Interviewer: What is the target?

Designer: ATP phosphoribosyltransferase from Micromonospora, possibly just one domain of it. Every structure and effect on binding described here comes from a prediction model, not from laboratory tests.

Interviewer: The target's sequence is: MASEAVDIGITGYDVCVEWCLASGQSLTIRALPPARTSFVTYCTVAGRTPHTIYTEYPAITRAWLAACANPQPVRIVRLHGSTEGVIRADDTGAGLLLVTSGQTLAANGLDVEVPLLATDVCVVTRTLPPAGQTLIDLPSLPVLPLPSFCQAPGGSADKPIPRQRDGGLRR

The starting 80-residue minibinder is: MIELIEEALERFEKAYNNDESFEELMKILEEFFNKLLKEKGKKFKIIGLPKFDRKHYLKLFDNVIEVLIEIFEILEEEEQ

Backbone model:
């Protein structure tokens, strides 16, 4: 089972969200004081109609696309490391990349940037510890929910997306 | 425990002053806290952090140390 080898993690909020979405499991995510905030950012070149999204975050990308209610099908390609060159070289390419606060991808020729998710360092623990183990409760640290575009409809089934794009039923 | 913390801080400071990579510095922290948490049967991991400027390493280190000490104290209370 995932995470049986790890009880306590220090990682980025973006990594936590990606894992939760990909696995269907939950973590308790708590913010540390900010170290250096970055943004998972949609990026492309102005004028493109993208067909391929290159990303380290396939699950976040899928959730975001579903919330956008965009009928244009796109292919998601998982890449690790620097992908700006790959995106620019593909005339139908876009990306979901991590961009550090105060920086831009414009120098790399990616002049469309839409920040989707702020991320910084978090401490993560199991939401439901194994039987007989202590629940690690850190009340001094704020709990972070998943992003609104990622949240299951426990009490918020629909995302604020255009109704004509409610084509999630057709996807 | 104080002696383990002092050892970890000394290792970290030495590696920092020798311009060791961010990944090496995080490895020192991970090794220390796994040593500390091993007695409690817990496993700790630092995963997928972006690179920071060197001046941000110390801030991150301090914040992580504080949280993990708090977790260790919670786990010690369980034994009582």
């Amino acid at each position: 089972m995932a995470s049986e080898a790890v009880d306590i993690g220090i990682t980025g909020y973006d990594v936590c969200v990606e894992w939760c979405l990909a696995s269907g499991q939950s973590l308790t995510i708590r913010a540390l004081p900010p170290a250096r905030t970055s943004f998972v950012t949609y990026c492309t070149v102005a004028g493109r109609t993208p067909h391929t999204i290159y990303t380290e975050y396939p699950a976040i990308t899928r959730a975001w696309l579903a919330a956008c209610a965009n009928p244009q099908p796109v292919r998601i390609v998982r890449l690790h490391g620097s992908t700006e060159g790959v995106i620019r070289a593909d005339d139908t390419g876009a990306g979901l990349l991590l961009v550090t606060s105060g920086q831009t991808l414009a120098a790399n020729g990616l002049d469309v940037e839409v920040p989707l998710l702020a991320t910084d360092v978090c401490v993560v623990t199991r939401t439901l510890p194994p039987a007989g183990q202590t629940l690690i409760d850190l009340p001094s640290l704020p709990v972070l929910p998943l992003p609104s575009f990622c949240q299951a409809p426990g009490g918020s089934a629909d995302k604020p997306i255009p109704r004509q794009r409610d084509g999630g039923l057709r996807r | 425990m104080i002696e383990l913390i002092e050892e970890a801080l000394e290792r970290f400071e030495k590696a920092y002053n020798n311009d060791e990579s961010f990944e090496e510095l995080m490895k020192i922290l991970e090794e220390f806290f796994n040593k500390l948490l091993k007695e409690k049967g817990k496993k700790f991991k630092i995963i997928g952090l972006p690179k920071f400027d060197r001046k941000h390493y110390l801030k991150l280190f301090d914040n992580v140390i504080e949280v993990l000490i708090e977790i260790f104290e919670i786990l010690e209370e369980e034994e009582q």

Where do they meet?

Designer: A binder strand pairs with the target strand carrying Ile8 and Ile10. The binder's third helix lies against hydrophobic target residues, including Val121, Ile136 and Leu138.

Interviewer: The first trial swaps Lys42Glu and Phe44Tyr. The binder's loop residue Lys42 touches target Asp7 and hydrogen-bonds to Gln133, while strand residue Phe44 meets Ile8 and Ile10. Is the variant predicted to bind worse?

Designer: Yes, worse, by prediction. The pose shifts, Tyr44 loses Ile10, and some strand hydrogen bonds disappear. Glu42 may be repelled by Asp7, or the tyrosine hydroxyl may suit its greasy surroundings poorly.

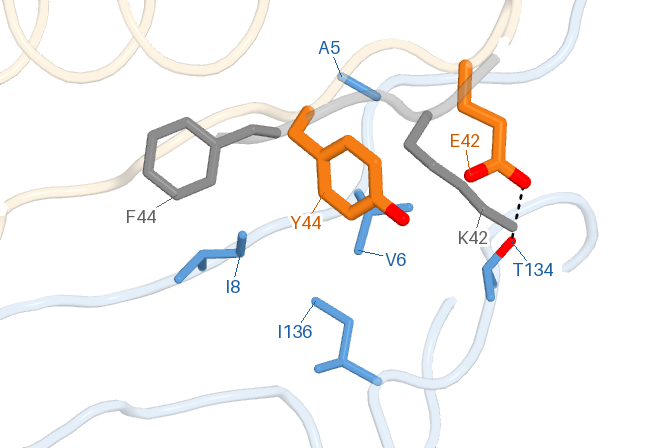
Lys42Glu and Phe44Tyr near target Ile8 and Thr134, with the old binder laid onto the new pose, old side chains gray, new ones orange and target residues blue. The close-ups each come from a single predicted structure, whose polar contacts are dashed; the text counts only contacts that most of the models share.

Interviewer: Rate Lys45Arg with Ile47Met. Both strand positions bond through their backbones, Lys45 to target Ile8 and Ile10, Ile47 to Ile10 and Thr11.

Designer: Predicted neutral, so the working design stays. Those bonds survive, probably because they need no particular side chain.

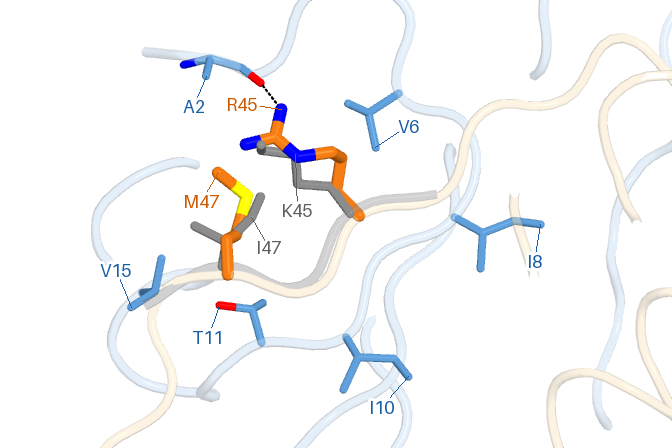
Lys45Arg and Ile47Met beside target Val6, Ile8, Ile10 and Thr11.

Interviewer: Could Ile46Arg, Phe52Met and Ile71Leu weaken the predicted interaction? Strand residue Ile46 grazes target Ile10, loop residue Phe52 meets Ala35, Arg36 and Val121, and helical Ile71 nestles against Ile8, Ile136 and Leu138.

Designer: Yes, the model expects weakening. Met52 and Leu71 make only glancing contacts, and Arg46 still grazes Ile10. Hydrophobic shape seems to matter, though no swap is isolated.

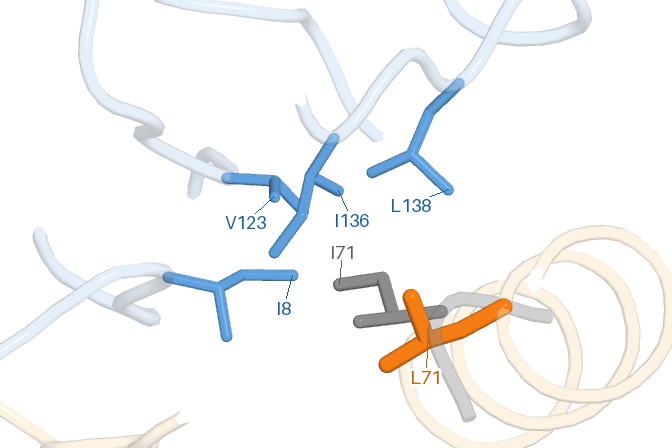
Ile71Leu among target Ile8, Val123, Ile136 and Leu138.

Interviewer: Is the variant with Leu37Gln and Glu78Asp expected to bind worse? In the second helix, Leu37 brushes target Ile8. In the third, Glu78 hydrogen-bonds to Thr134.

Designer: Yes, the prediction is worse. Asp78 keeps that bond, but Gln37 has no lasting contact and binder Phe44 loses Ile10. A polar residue may unsettle this hydrophobic cluster.

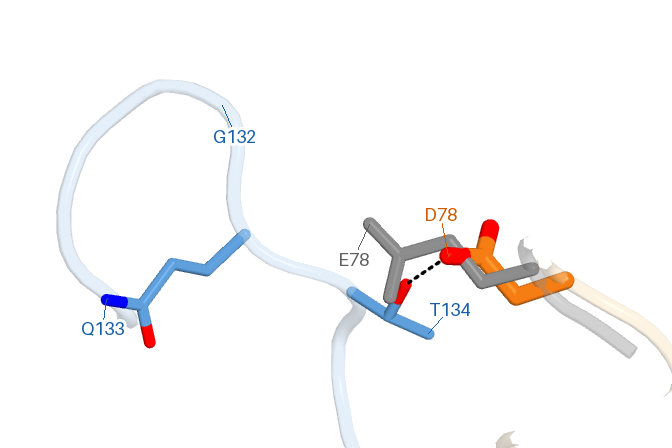
Glu78Asp beside target Gln133 and Thr134.

Interviewer: Rate Ile46Arg with Ile71Lys, replacing the isoleucines by target Ile10 and the Ile8, Ile136 and Leu138 patch.

Designer: Very harmful, the model suggests. It cannot place the binder reliably, so there are no contacts to read. Burying charge among hydrophobic residues is a plausible cause.

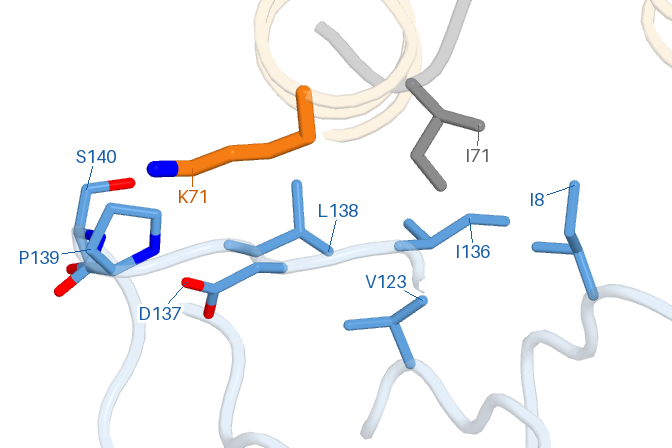
Ile71Lys near target Ile8, Ile136 and Leu138, with the variant laid onto the earlier design's pose.

Interviewer: Could Lys45Glu, Ile47Ala and Leu60Tyr weaken the modelled interaction? The first two positions pair with the target strand, and helical Leu60 touches target Val121.

Designer: Unlikely; predicted binding stays similar, and we keep the starting design. Tyr60 adds target Ala35. The pairing survives charge reversal and a smaller side chain, again suggesting the backbone does the work.

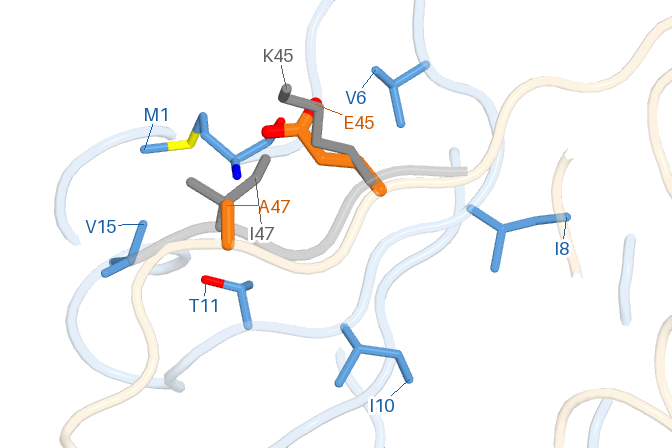
Lys45Glu and Ile47Ala beside target Val6, Ile8, Ile10 and Thr11.

Interviewer: Is the variant with Gly48Asp, His56Phe and Asn63Ser predicted to bind worse? Loop residue Gly48 skims target Thr11 and Val15. On the third helix, His56 skims Ala35 and Arg36, and Asn63 touches Pro33.

Designer: No, better in the prediction, and this becomes the working design. Phe56 lies against target Pro34 and Arg36, while Ser63 meets Leu32 and hydrogen-bonds to Pro33's backbone. Asp48 only skims Val15. A closer fit to the proline-containing loop may explain the gain.

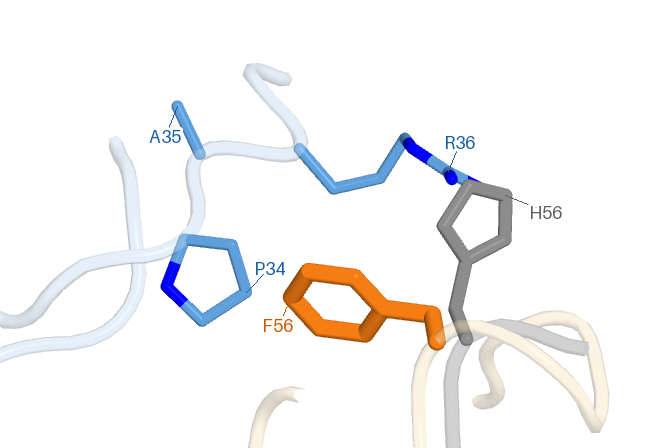
His56Phe beside target Pro34, Ala35 and Arg36.

Interviewer: Rate Ile47Asn, Phe56Lys and Ile71Phe. These positions hold the target's strand, its Pro34 and Arg36, and its Ile8 patch, respectively.

Designer: Predicted to be very harmful. Asn47 keeps the backbone bonds, but Lys56 loses Pro34 and Phe71 loses Leu138. Lysine may be repelled by Arg36, and a ring may fit the patch poorly.

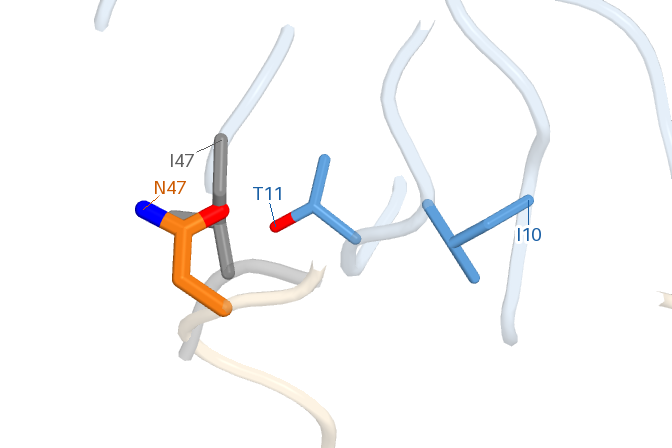
Ile47Asn beside target Ile10 and Thr11.

Interviewer: Could Lys45His with Ile46Arg weaken predicted binding? Lys45 touches target Val6 and pairs with Ile8 and Ile10, while Ile46 grazes Ile10.

Designer: Yes, greatly, by prediction. His45 loses its bond to Ile10, and binder Ile47 loses both backbone partners. I suspect Arg46 disturbs the pairing, since position 45 tolerates other changes, but histidine could contribute.

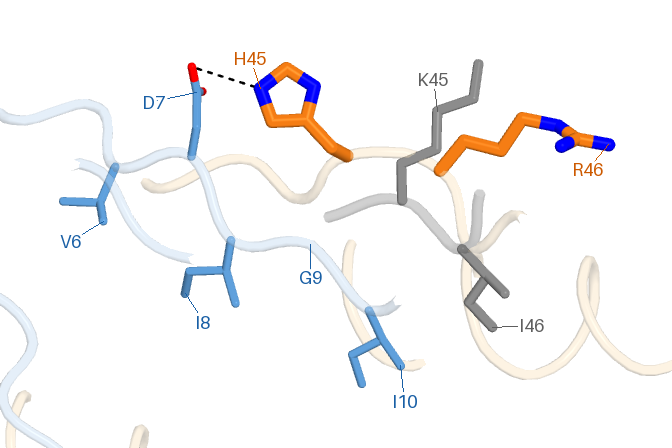
Lys45His and Ile46Arg along target Val6 through Ile10.

Interviewer: Is the variant with Phe22Val and Lys42Leu expected to bind worse? Phe22, in the second helix, has no lasting target contact. Lys42 touches Asp7 and bonds to Gln133.

Designer: No, it is predicted to bind better, so both swaps join the working design. Leu42 rests against Asp7 and Gln133, and binder Leu60 gains Leu32 and Pro34. Snug packing may replace the hydrogen bond, though Val22, still out of contact, could help indirectly.

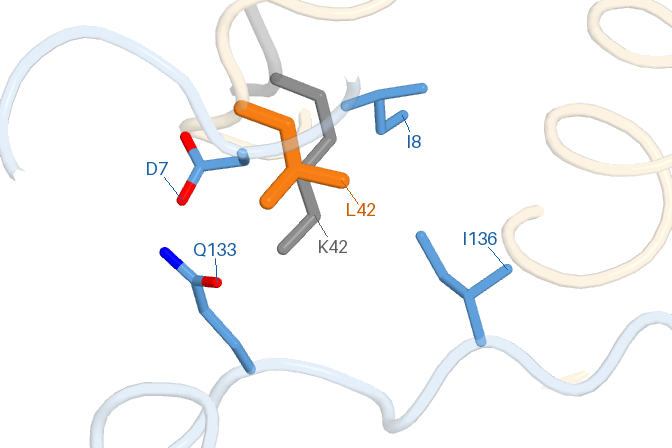
Lys42Leu among target Asp7, Ile8, Gln133 and Ile136.

Interviewer: Rate Lys43Gln with Ile47Pro. Strand residue Lys43 touches target Ala5 and pairs with Asp7 and Ile8. Ile47 bonds to Ile10 and Thr11.

Designer: Harmful, the model suggests. Gln43 keeps its pairing but loses Ala5, and Pro47 merely rests on Thr11. Proline has no backbone amide hydrogen to donate, which probably undermines the pairing.

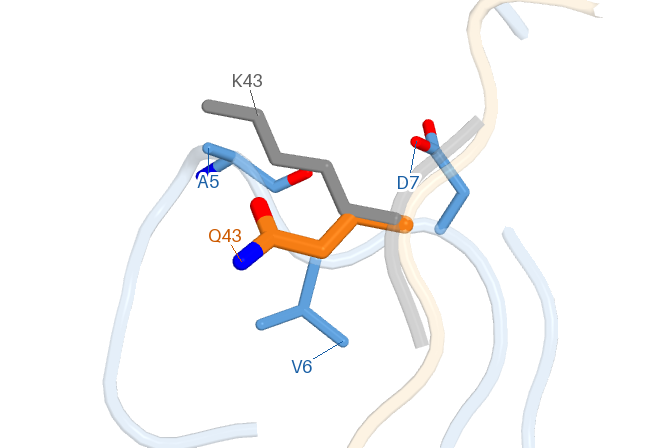
Lys43Gln beside target Ala5, Val6 and Asp7.

Interviewer: Could Leu42Met with Ile74Val weaken the computed interaction? Leu42 contacts target Asp7 and Gln133, and helical Ile74 brushes Asp137 and Leu138.

Designer: Unlikely; the prediction is similar, so neither swap is kept. Met42 additionally reaches Ile8 and Ile136, while Val74 brushes Thr134. More contacts need not mean stronger predicted binding.

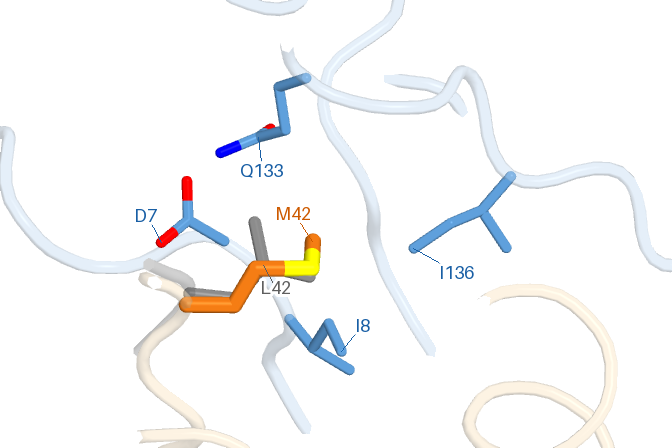
Leu42Met among target Asp7, Ile8, Gln133 and Ile136.

Interviewer: Is the variant with Lys45Ile and Ile71Trp predicted to bind worse? Lys45 pairs with the target strand, and Ile71 meets Ile8, Ile136 and Leu138.

Designer: Yes, far worse in the model. Ile45 preserves the pairing, but Trp71 and binder Leu37 both lose target Ile8. Tryptophan's bulk may wedge the surfaces apart.

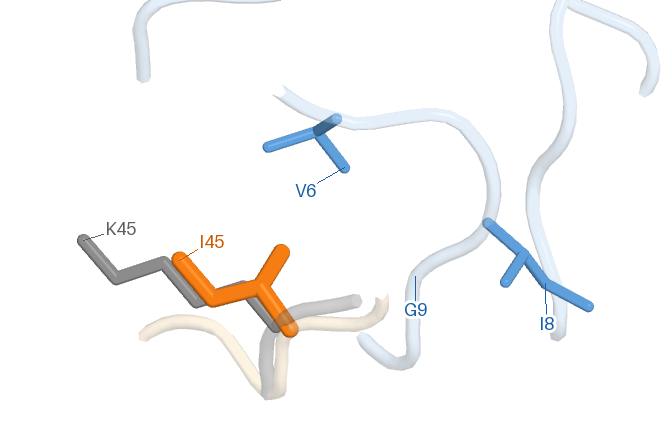
Lys45Ile beside target Val6, Ile8 and Gly9.

Interviewer: Rate Glu10Lys with Lys43Asn. The binder's Glu10, in the first helix, makes no steady contact. Lys43 touches target Ala5 and pairs with Asp7 and Ile8.

Designer: Predicted beneficial, and both enter the working design. Asn43 keeps the pairing and adds a hydrogen bond to Ala5's backbone, perhaps securing the strand's end. Lys10 stays out of contact, but an indirect contribution is possible.

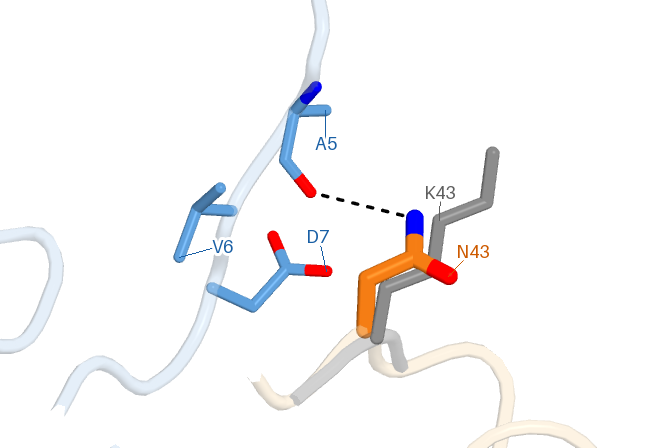
Lys43Asn beside target Ala5, Val6 and Asp7.

Interviewer: Could Leu42Tyr, Ile47Leu and Leu75Arg weaken the modelled interaction? Leu42 touches target Asp7 and Gln133, Ile47 pairs with the strand, and helical Leu75 rests on Thr134.

Designer: Yes, the predicted loss is large. Tyr42 trades Gln133 for Ile136, Arg75 loses contact, and Leu47 keeps its bonds. Crowding at 42 or lost packing at 75 could be responsible.

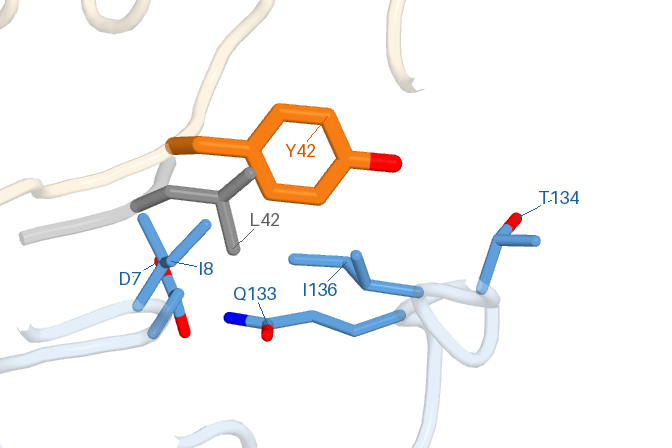
Leu42Tyr among target Asp7, Gln133, Thr134 and Ile136.

Interviewer: Which design is best overall?

Designer: The one carrying Glu10Lys, Phe22Val, Lys42Leu, Lys43Asn, Gly48Asp, His56Phe and Asn63Ser. It is predicted to bind far better than the start, with a confidently modelled interface.

Its sequence is: MIELIEEALKRFEKAYNNDESVEELMKILEEFFNKLLKEKGLNFKIIDLPKFDRKFYLKLFDSVIEVLIEIFEILEEEEQ

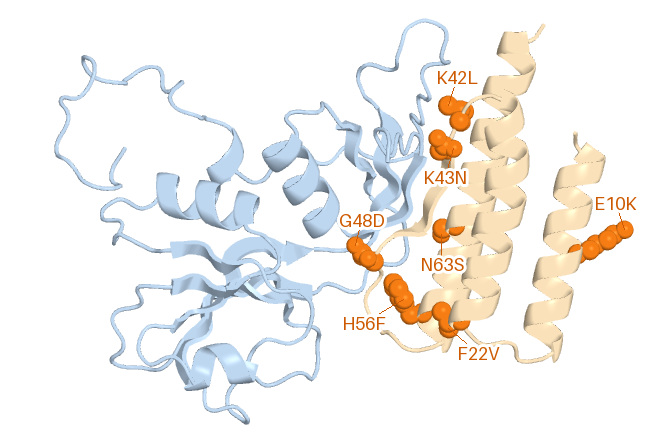
The whole final complex, with the target pale blue, the binder pale orange and side chains differing from the start as orange spheres.

Interviewer: What does this target want from a binder?

Designer: The predictions favor unbroken backbone pairing through binder positions 43, 45 and 47, with asparagine at 43 and some side-chain freedom at the other two. They favor hydrophobic Leu37, Phe44, Ile46 and Ile71 around target Ile8 and Ile10, and leucine or methionine at 42. Along the target loop from Leu32 to Arg36, they favor binder Phe52, Phe56 and a small hydrogen-bonding residue at 63, with Asp53 retaining its salt bridge to Arg36.

Because swaps come in groups, individual effects remain inferences. Still, the predictions argue against proline at 47, glutamate or tyrosine at 42, positive charge at 46, 56 or 75, and replacing Ile71, especially with anything charged or aromatic.